Target: DUF4340 domain-containing protein from a Lachnospiraceae bacterium, possibly a single domain of it.

Target sequence: MIWADFEDISGVKISLEEVEYELTVKEEGKEKIWYYQDDEIETDDFRNALNSLSASAFTEEEPADKEEISLTLQIDNENQPEAEIELYRYDGNKCLAVVDGEPVSLVDRSHVVDLIEAVNAIVLN

Starting minibinder sequence: SNIVEEILYYYSPFFNIAPLLIARKIKEYVSDKKELREAYKILKERAEKENPEALEEIKKIFKGV

In silico complex, binder last:
Amino acid sequence: MIWADFEDISGVKISLEEVEYELTVKEEGKEKIWYYQDDEIETDDFRNALNSLSASAFTEEEPADKEEISLTLQIDNENQPEAEIELYRYDGNKCLAVVDGEPVSLVDRSHVVDLIEAVNAIVLN
Amino acid sequence: SNIVEEILYYYSPFFNIAPLLIARKIKEYVSDKKELREAYKILKERAEKENPEALEEIKKIFKGV
Repeated sequence: MIWADFEDISGVKISLEEVEYELTVKEEGKEKIWYYQDDEIETDDFRNALNSLSASAFTEEEPADKEEISLTLQIDNENQPEAEIELYRYDGNKCLAVVDGEPVSLVDRSHVVDLIEAVNAIVLN
Repeated sequence: SNIVEEILYYYSPFFNIAPLLIARKIKEYVSDKKELREAYKILKERAEKENPEALEEIKKIFKGV
């Protein structure tokens, strides 16, 4: 398949409320097991929240408000070690998405809230 | 070796957030019209399923190819 998916991701760096978190992957037999620090974690809510992010409008507008969360995805392929998504507050309903430094779209804030909640469930546990 | 495939793979995690960025990068780096038509087909098919709002904008980016 031309497209990478979640199974191609080998690590995630998260910036949330100016704190850095790192989720890592180890292959153990035929399984990929995700960790936060030394603890095995469930990633279903995180994966679902990430997959639910979708452009509701397209824009080139620069961010003008605070960052809600950012993610750096490590993709285990020959040409693409890391890809970055930053999500900024836009208004009560939308966040502004910036990909690799380029503003690209507005996404529903509810999905960003779900993403933040999934991260907090992992790192505040 | 295939520039279209490299761009699609690099940006694939962002498709639902940034399909237009992907389209613009392909147009920027690919000059062969046959490759551009193939890229347009791939992006259109994914957008039809996952982000129909992008279809008109992708079509505009590839207009004249």

All structures and binding effects described here are computed predictions, not measurements.

## Design 1

What happens when the starting binder receives I17->H in a loop and P19->R in helix 2?

Prediction: It binds far worse. Originally, I17 packs against target L53 and I85, with a backbone hydrogen bond to S105, while P19 rests on target F58. The mutant cannot be placed reliably. Polar side chains probably suit these hydrophobic surfaces poorly, but either mutation could be responsible.

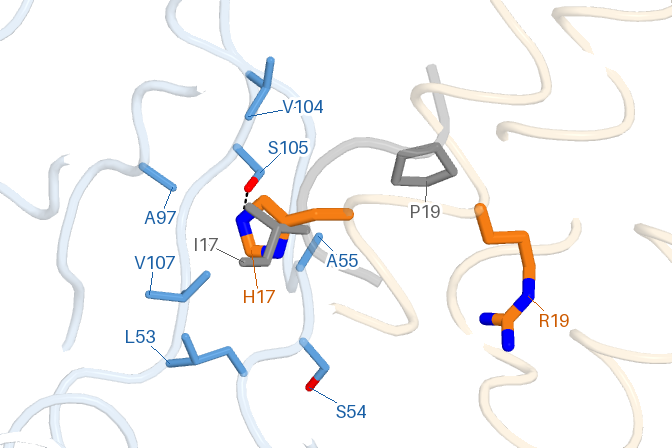
I17->H and P19->R near target L53, S54, A55 and S105, with old side chains gray, new ones orange and target residues blue. Only one of the repeated predictions is pictured each time, with dashes for its possible hydrogen bonds; the text follows the consensus of the predictions, so the two can differ.

## Design 2

How does Y11->Q in helix 1 affect the starting binder?

Prediction: Binding is greatly impaired. Y11 only grazes target D100, yet with glutamine the binder's placement becomes uncertain. So faint a contact does not explain the loss.

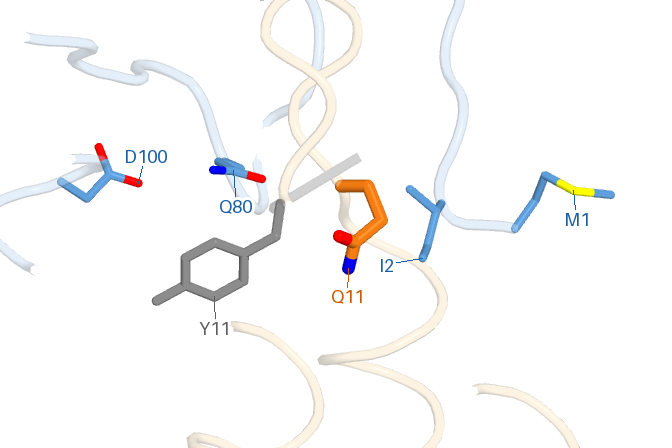
Y11->Q with target M1, I2, Q80 and D100.

## Design 3

What does L8->Y do in helix 1?

Prediction: This design is a poorer predicted binder. Leucine lies against target I2 and W3, whereas tyrosine keeps no lasting contact. This nonpolar patch may not accommodate its ring and hydroxyl together.

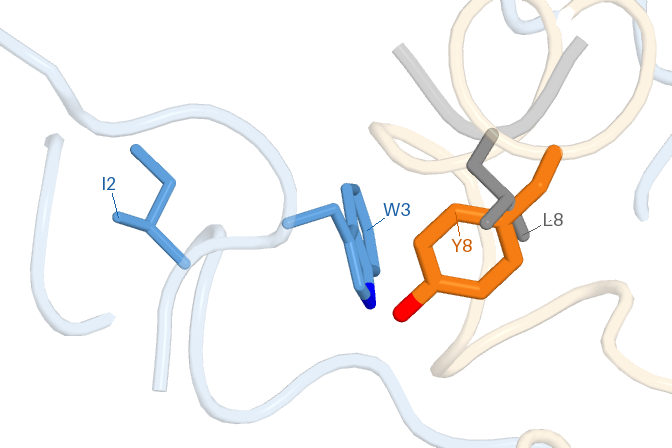
L8->Y with target I2 and W3.

## Design 4

How does the binder respond to N16->D in the loop after helix 1?

Prediction: Binding is essentially unchanged. Both residues touch target S54 and form a backbone-to-backbone hydrogen bond with A55, which needs no particular side chain. Binder P13 and I17 gain contacts with target A4 and S54, respectively, without evident benefit. The starting binder remains the running best.

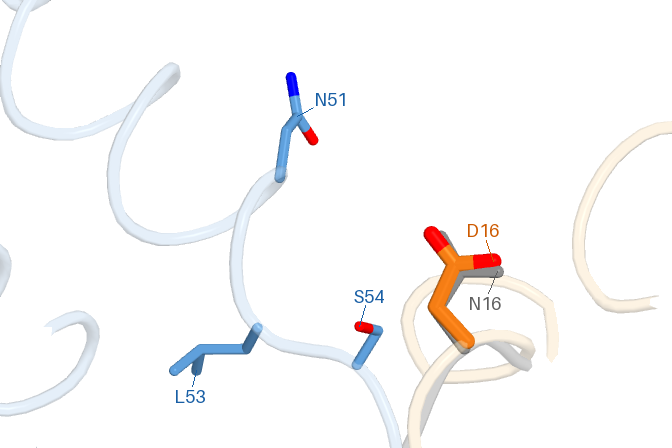
N16->D with target N51, L53 and S54.

## Design 5

What about N16->F at the same position?

Prediction: The mutation impairs binding. Asparagine's contacts with target S54 and A55 give way to an uncertain binding arrangement. A bulky ring may be hard to fit where the two backbones meet.

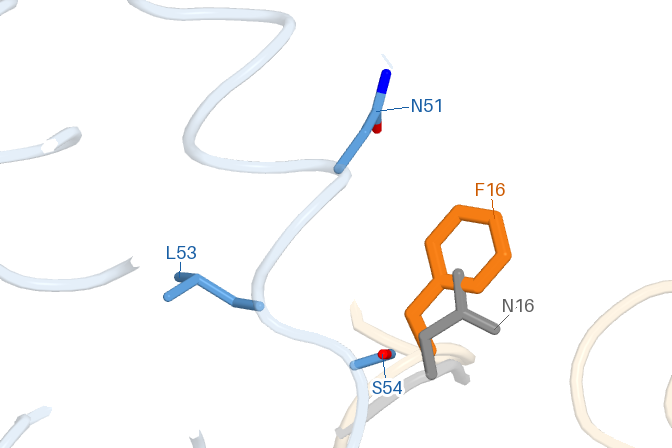
N16->F with target N51, L53 and S54.

## Design 6

How does A18->F, further along this loop, fare?

Prediction: It binds much worse. Alanine's methyl group sits against target V104, and with phenylalanine no dependable complex emerges. The site probably lacks room for a ring, however hydrophobic.

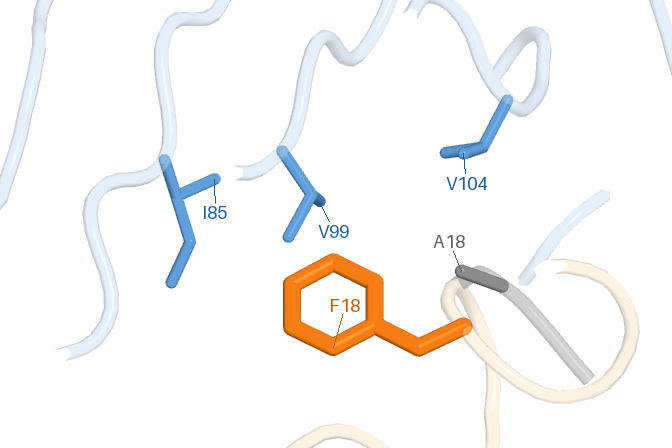
A18->F with target I85, V99 and V104.

## Design 7

What follows from N51->M in the loop before helix 4?

Prediction: Binding improves greatly. Asparagine merely brushes target S54, A55 and F58, while methionine packs against A55 and F58. Its flexible, nonpolar chain likely covers the aromatic ring better than a polar amide can. Binder Y9 also gains a hydrogen bond to target D8. This design becomes the running best.

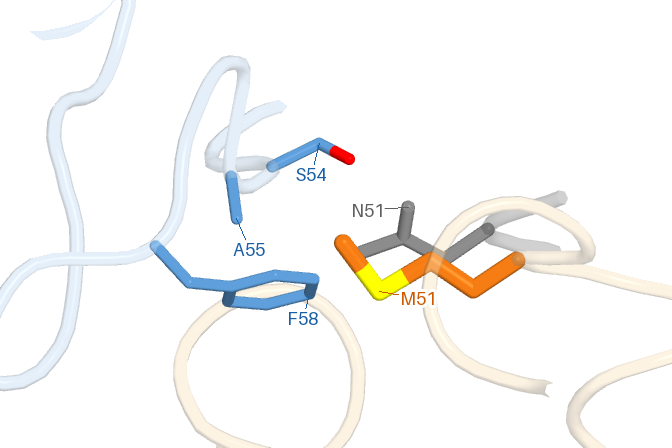
N51->M with target S54, A55 and F58.

## Design 8

With M51 in place, what does R46->M do in helix 3?

Prediction: The design binds worse. Arginine lies against target W3, but methionine makes no consistent contact. Binder L8 and I42 also lose W3, and Y11 loses target V99. Arginine's long, positively charged side chain can pair favorably with a tryptophan ring, and may steady the surrounding contacts.

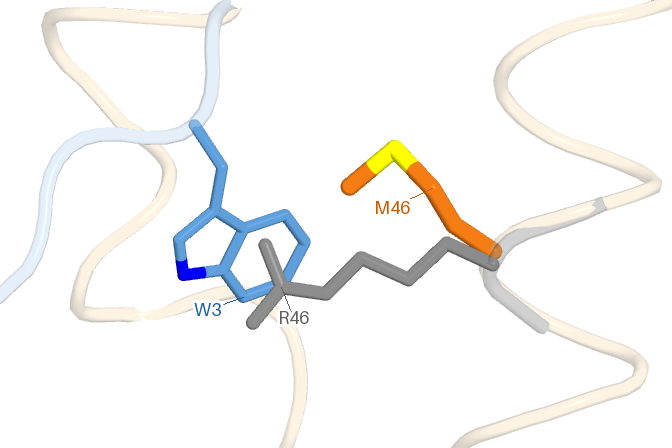
R46->M with target W3.

## Design 9

How do Y10->W in helix 1 and P19->A in helix 2 act together?

Prediction: The pair makes a far poorer predicted binder. Y10 packs along target P81, E82 and A83 and hydrogen-bonds to D100 and the E82 backbone. Tryptophan gives up those bonds and moves to target N77, N79 and Q80. Alanine at 19 loses proline's contact with target F58, and neighboring A18 loses V104. Smaller shifts occur elsewhere, and the two mutations' effects cannot be separated.

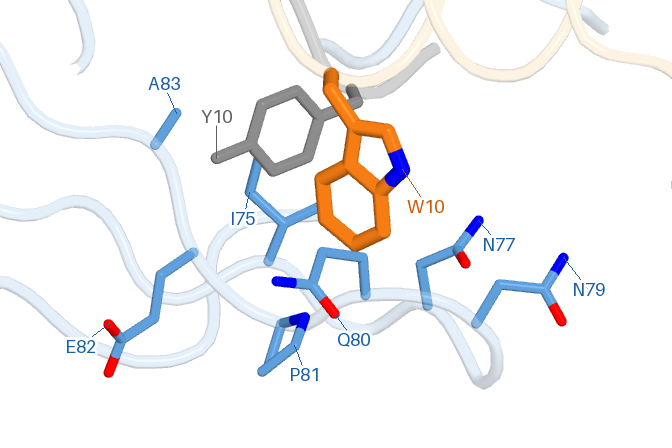
Y10->W with target N77, N79, Q80, P81, E82 and A83.

## Design 10

What is the effect of Y10->K alone?

Prediction: It improves binding. Lysine loses tyrosine's contacts with target E82 but still packs on P81 and A83, and the hydrogen bond to D100 becomes a salt bridge. A positive charge plausibly suits this acidic spot. Binder Y11 gains packing on target D100, and F14 on E84. The running best now carries K10 and M51.

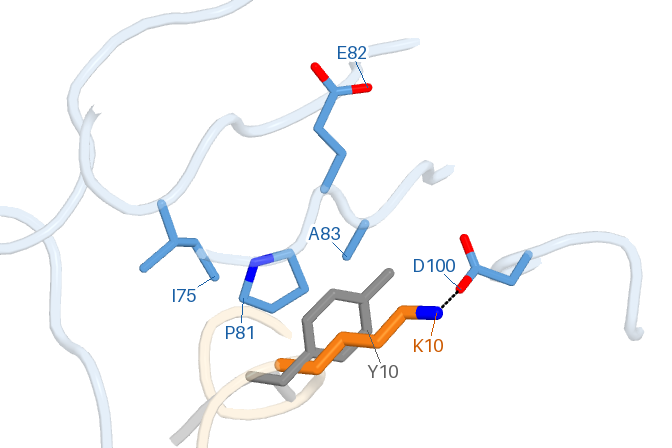
Y10->K with target P81, E82, A83 and D100.

## Design 11

Does N16->T in the loop make a difference?

Prediction: Binding stays about level. Threonine keeps the contacts with target S54 and A55 and adds a hydrogen bond to the L53 backbone, for no clear gain. Small polar residues appear interchangeable here, and the running best keeps N16.

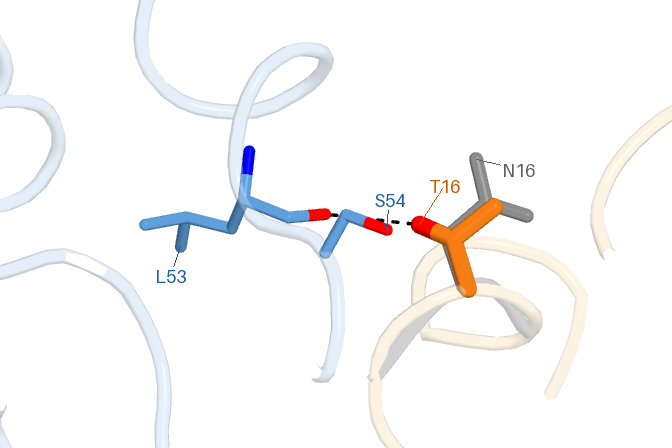
N16->T with target L53 and S54.

## Design 12

What do V4->L and Y9->K, both in helix 1, do?

Prediction: The design binds about as well as the running best. Neither valine nor leucine at 4 regularly touches the target. At 9, tyrosine's packing on target W3, A4 and I75 is exchanged for lysine's on I2 and N77, perhaps an even trade. The pair is not carried forward.

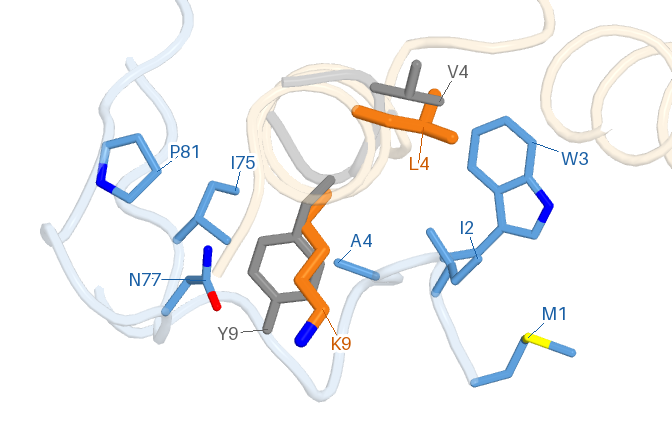
V4->L and Y9->K with target I2, W3, A4, I75 and N77.

## Design 13

How does A54->L in helix 4 change binding?

Prediction: It impairs binding severely. Both side chains touch target F58, so the contacts alone do not account for this. Leucine may crowd a tight space between the helix and the ring.

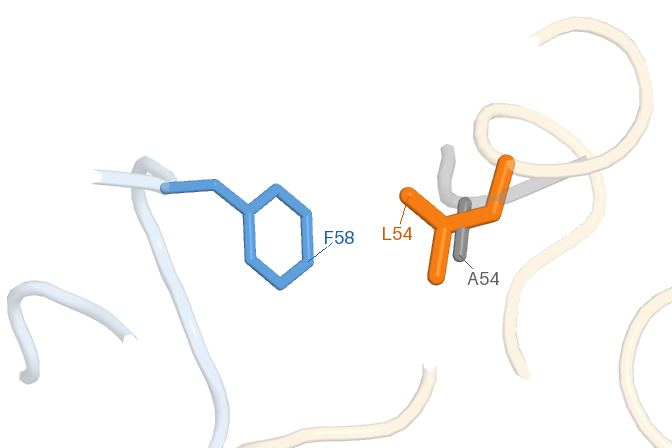
A54->L with target F58.

## Design 14

What happens when Y9->K is paired with P13->N in the loop after helix 1?

Prediction: This is a better predicted binder. K9 leaves target W3, A4 and I75 for D8 and N77, and hydrogen-bonds to the D76 backbone. P13 packs on target L73, whereas N13 meets D5 and F6 and hydrogen-bonds to the F6 backbone, which proline's side chain cannot do. Binder E6 gains hydrogen bonds to target N77 and N79, while K10 loses P81 and S12 loses W3.

The new polar contacts may explain the gain, but neither mutation is tested alone. Both join the running best.

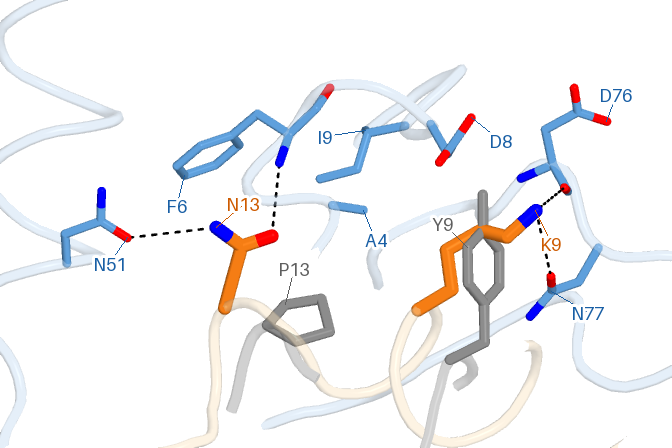
Y9->K and P13->N with target F6, D8, D76 and N77.

## Design 15

What results from L8->F together with the reversion K9->Y in helix 1?

Prediction: Binding hardly changes. Phenylalanine keeps leucine's contacts with target I2 and W3. Y9 gives up lysine's bond to target D76, regains W3, A4 and I75, and hydrogen-bonds to D8. Binder K10, S12 and N13 gain packing, but E6 loses its bonds to target N77 and N79. These changes may cancel, and the running best stands.

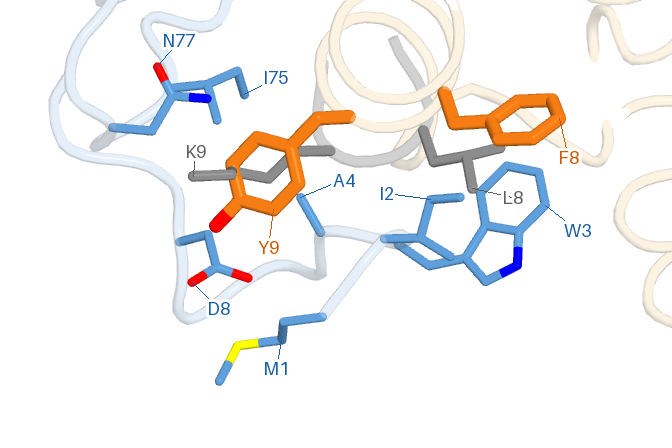
L8->F and K9->Y with target I2, W3, A4, D8, I75 and N77.

## Design 16

How does L8->Y fare in the current running best?

Prediction: It binds worse. Tyrosine touches target W3 but loses leucine's contact with I2. Binder E6 loses target N77 and N79, although K10 and N13 gain packing. Since phenylalanine appears tolerated, at least alongside Y9, the hydroxyl may be more troublesome than the ring.

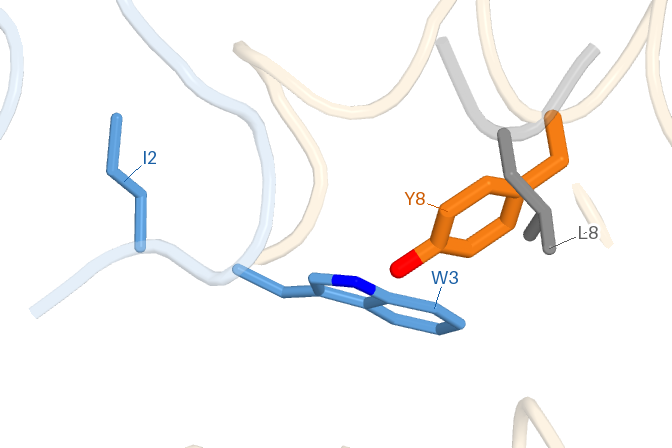
L8->Y with target I2 and W3.

## The overall best

Design 14 is the overall best, carrying Y9->K, Y10->K, P13->N and N51->M. It has a confidently modelled interface and is predicted to bind far better than the starting binder.

Final sequence: SNIVEEILKKYSNFFNIAPLLIARKIKEYVSDKKELREAYKILKERAEKEMPEALEEIKKIFKGV

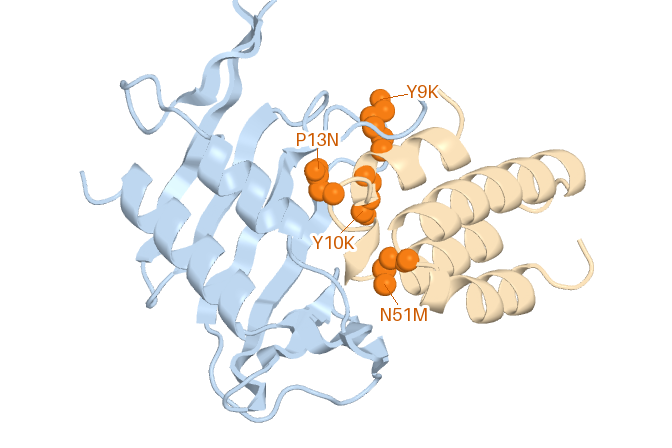
The whole final complex, with the target pale blue, the binder pale orange and side chains that differ from the start as orange spheres.

## What this target wants

The predictions favor hydrophobic cover for target F58, supplied by binder P19, L20, M51 and A54, with methionine at 51 giving the largest gain. Around target W3, they favor nonpolar L8 and long, cationic R46, joined by binder F15, I42 and L43. In the central loop, binder F14, I17 and A18 cover a hydrophobic surface that includes target L53, I85, V99 and V104, while position 16 accepts a small polar residue.

Around these patches, the predictions favor polar partners: K10 for target D100 and, as a pair, K9 and N13 for the target backbone at D76 and F6. Binder R24 and K25 also form salt bridges with target E102, though neither is tested.

The predictions disfavor F at 16 or 18, L at 54, Y at 8, Q at 11 and M at 46. Both double mutants that replace P19 are also predicted to bind far worse, so keeping P19 and I17 and avoiding W at 10 is the cautious choice.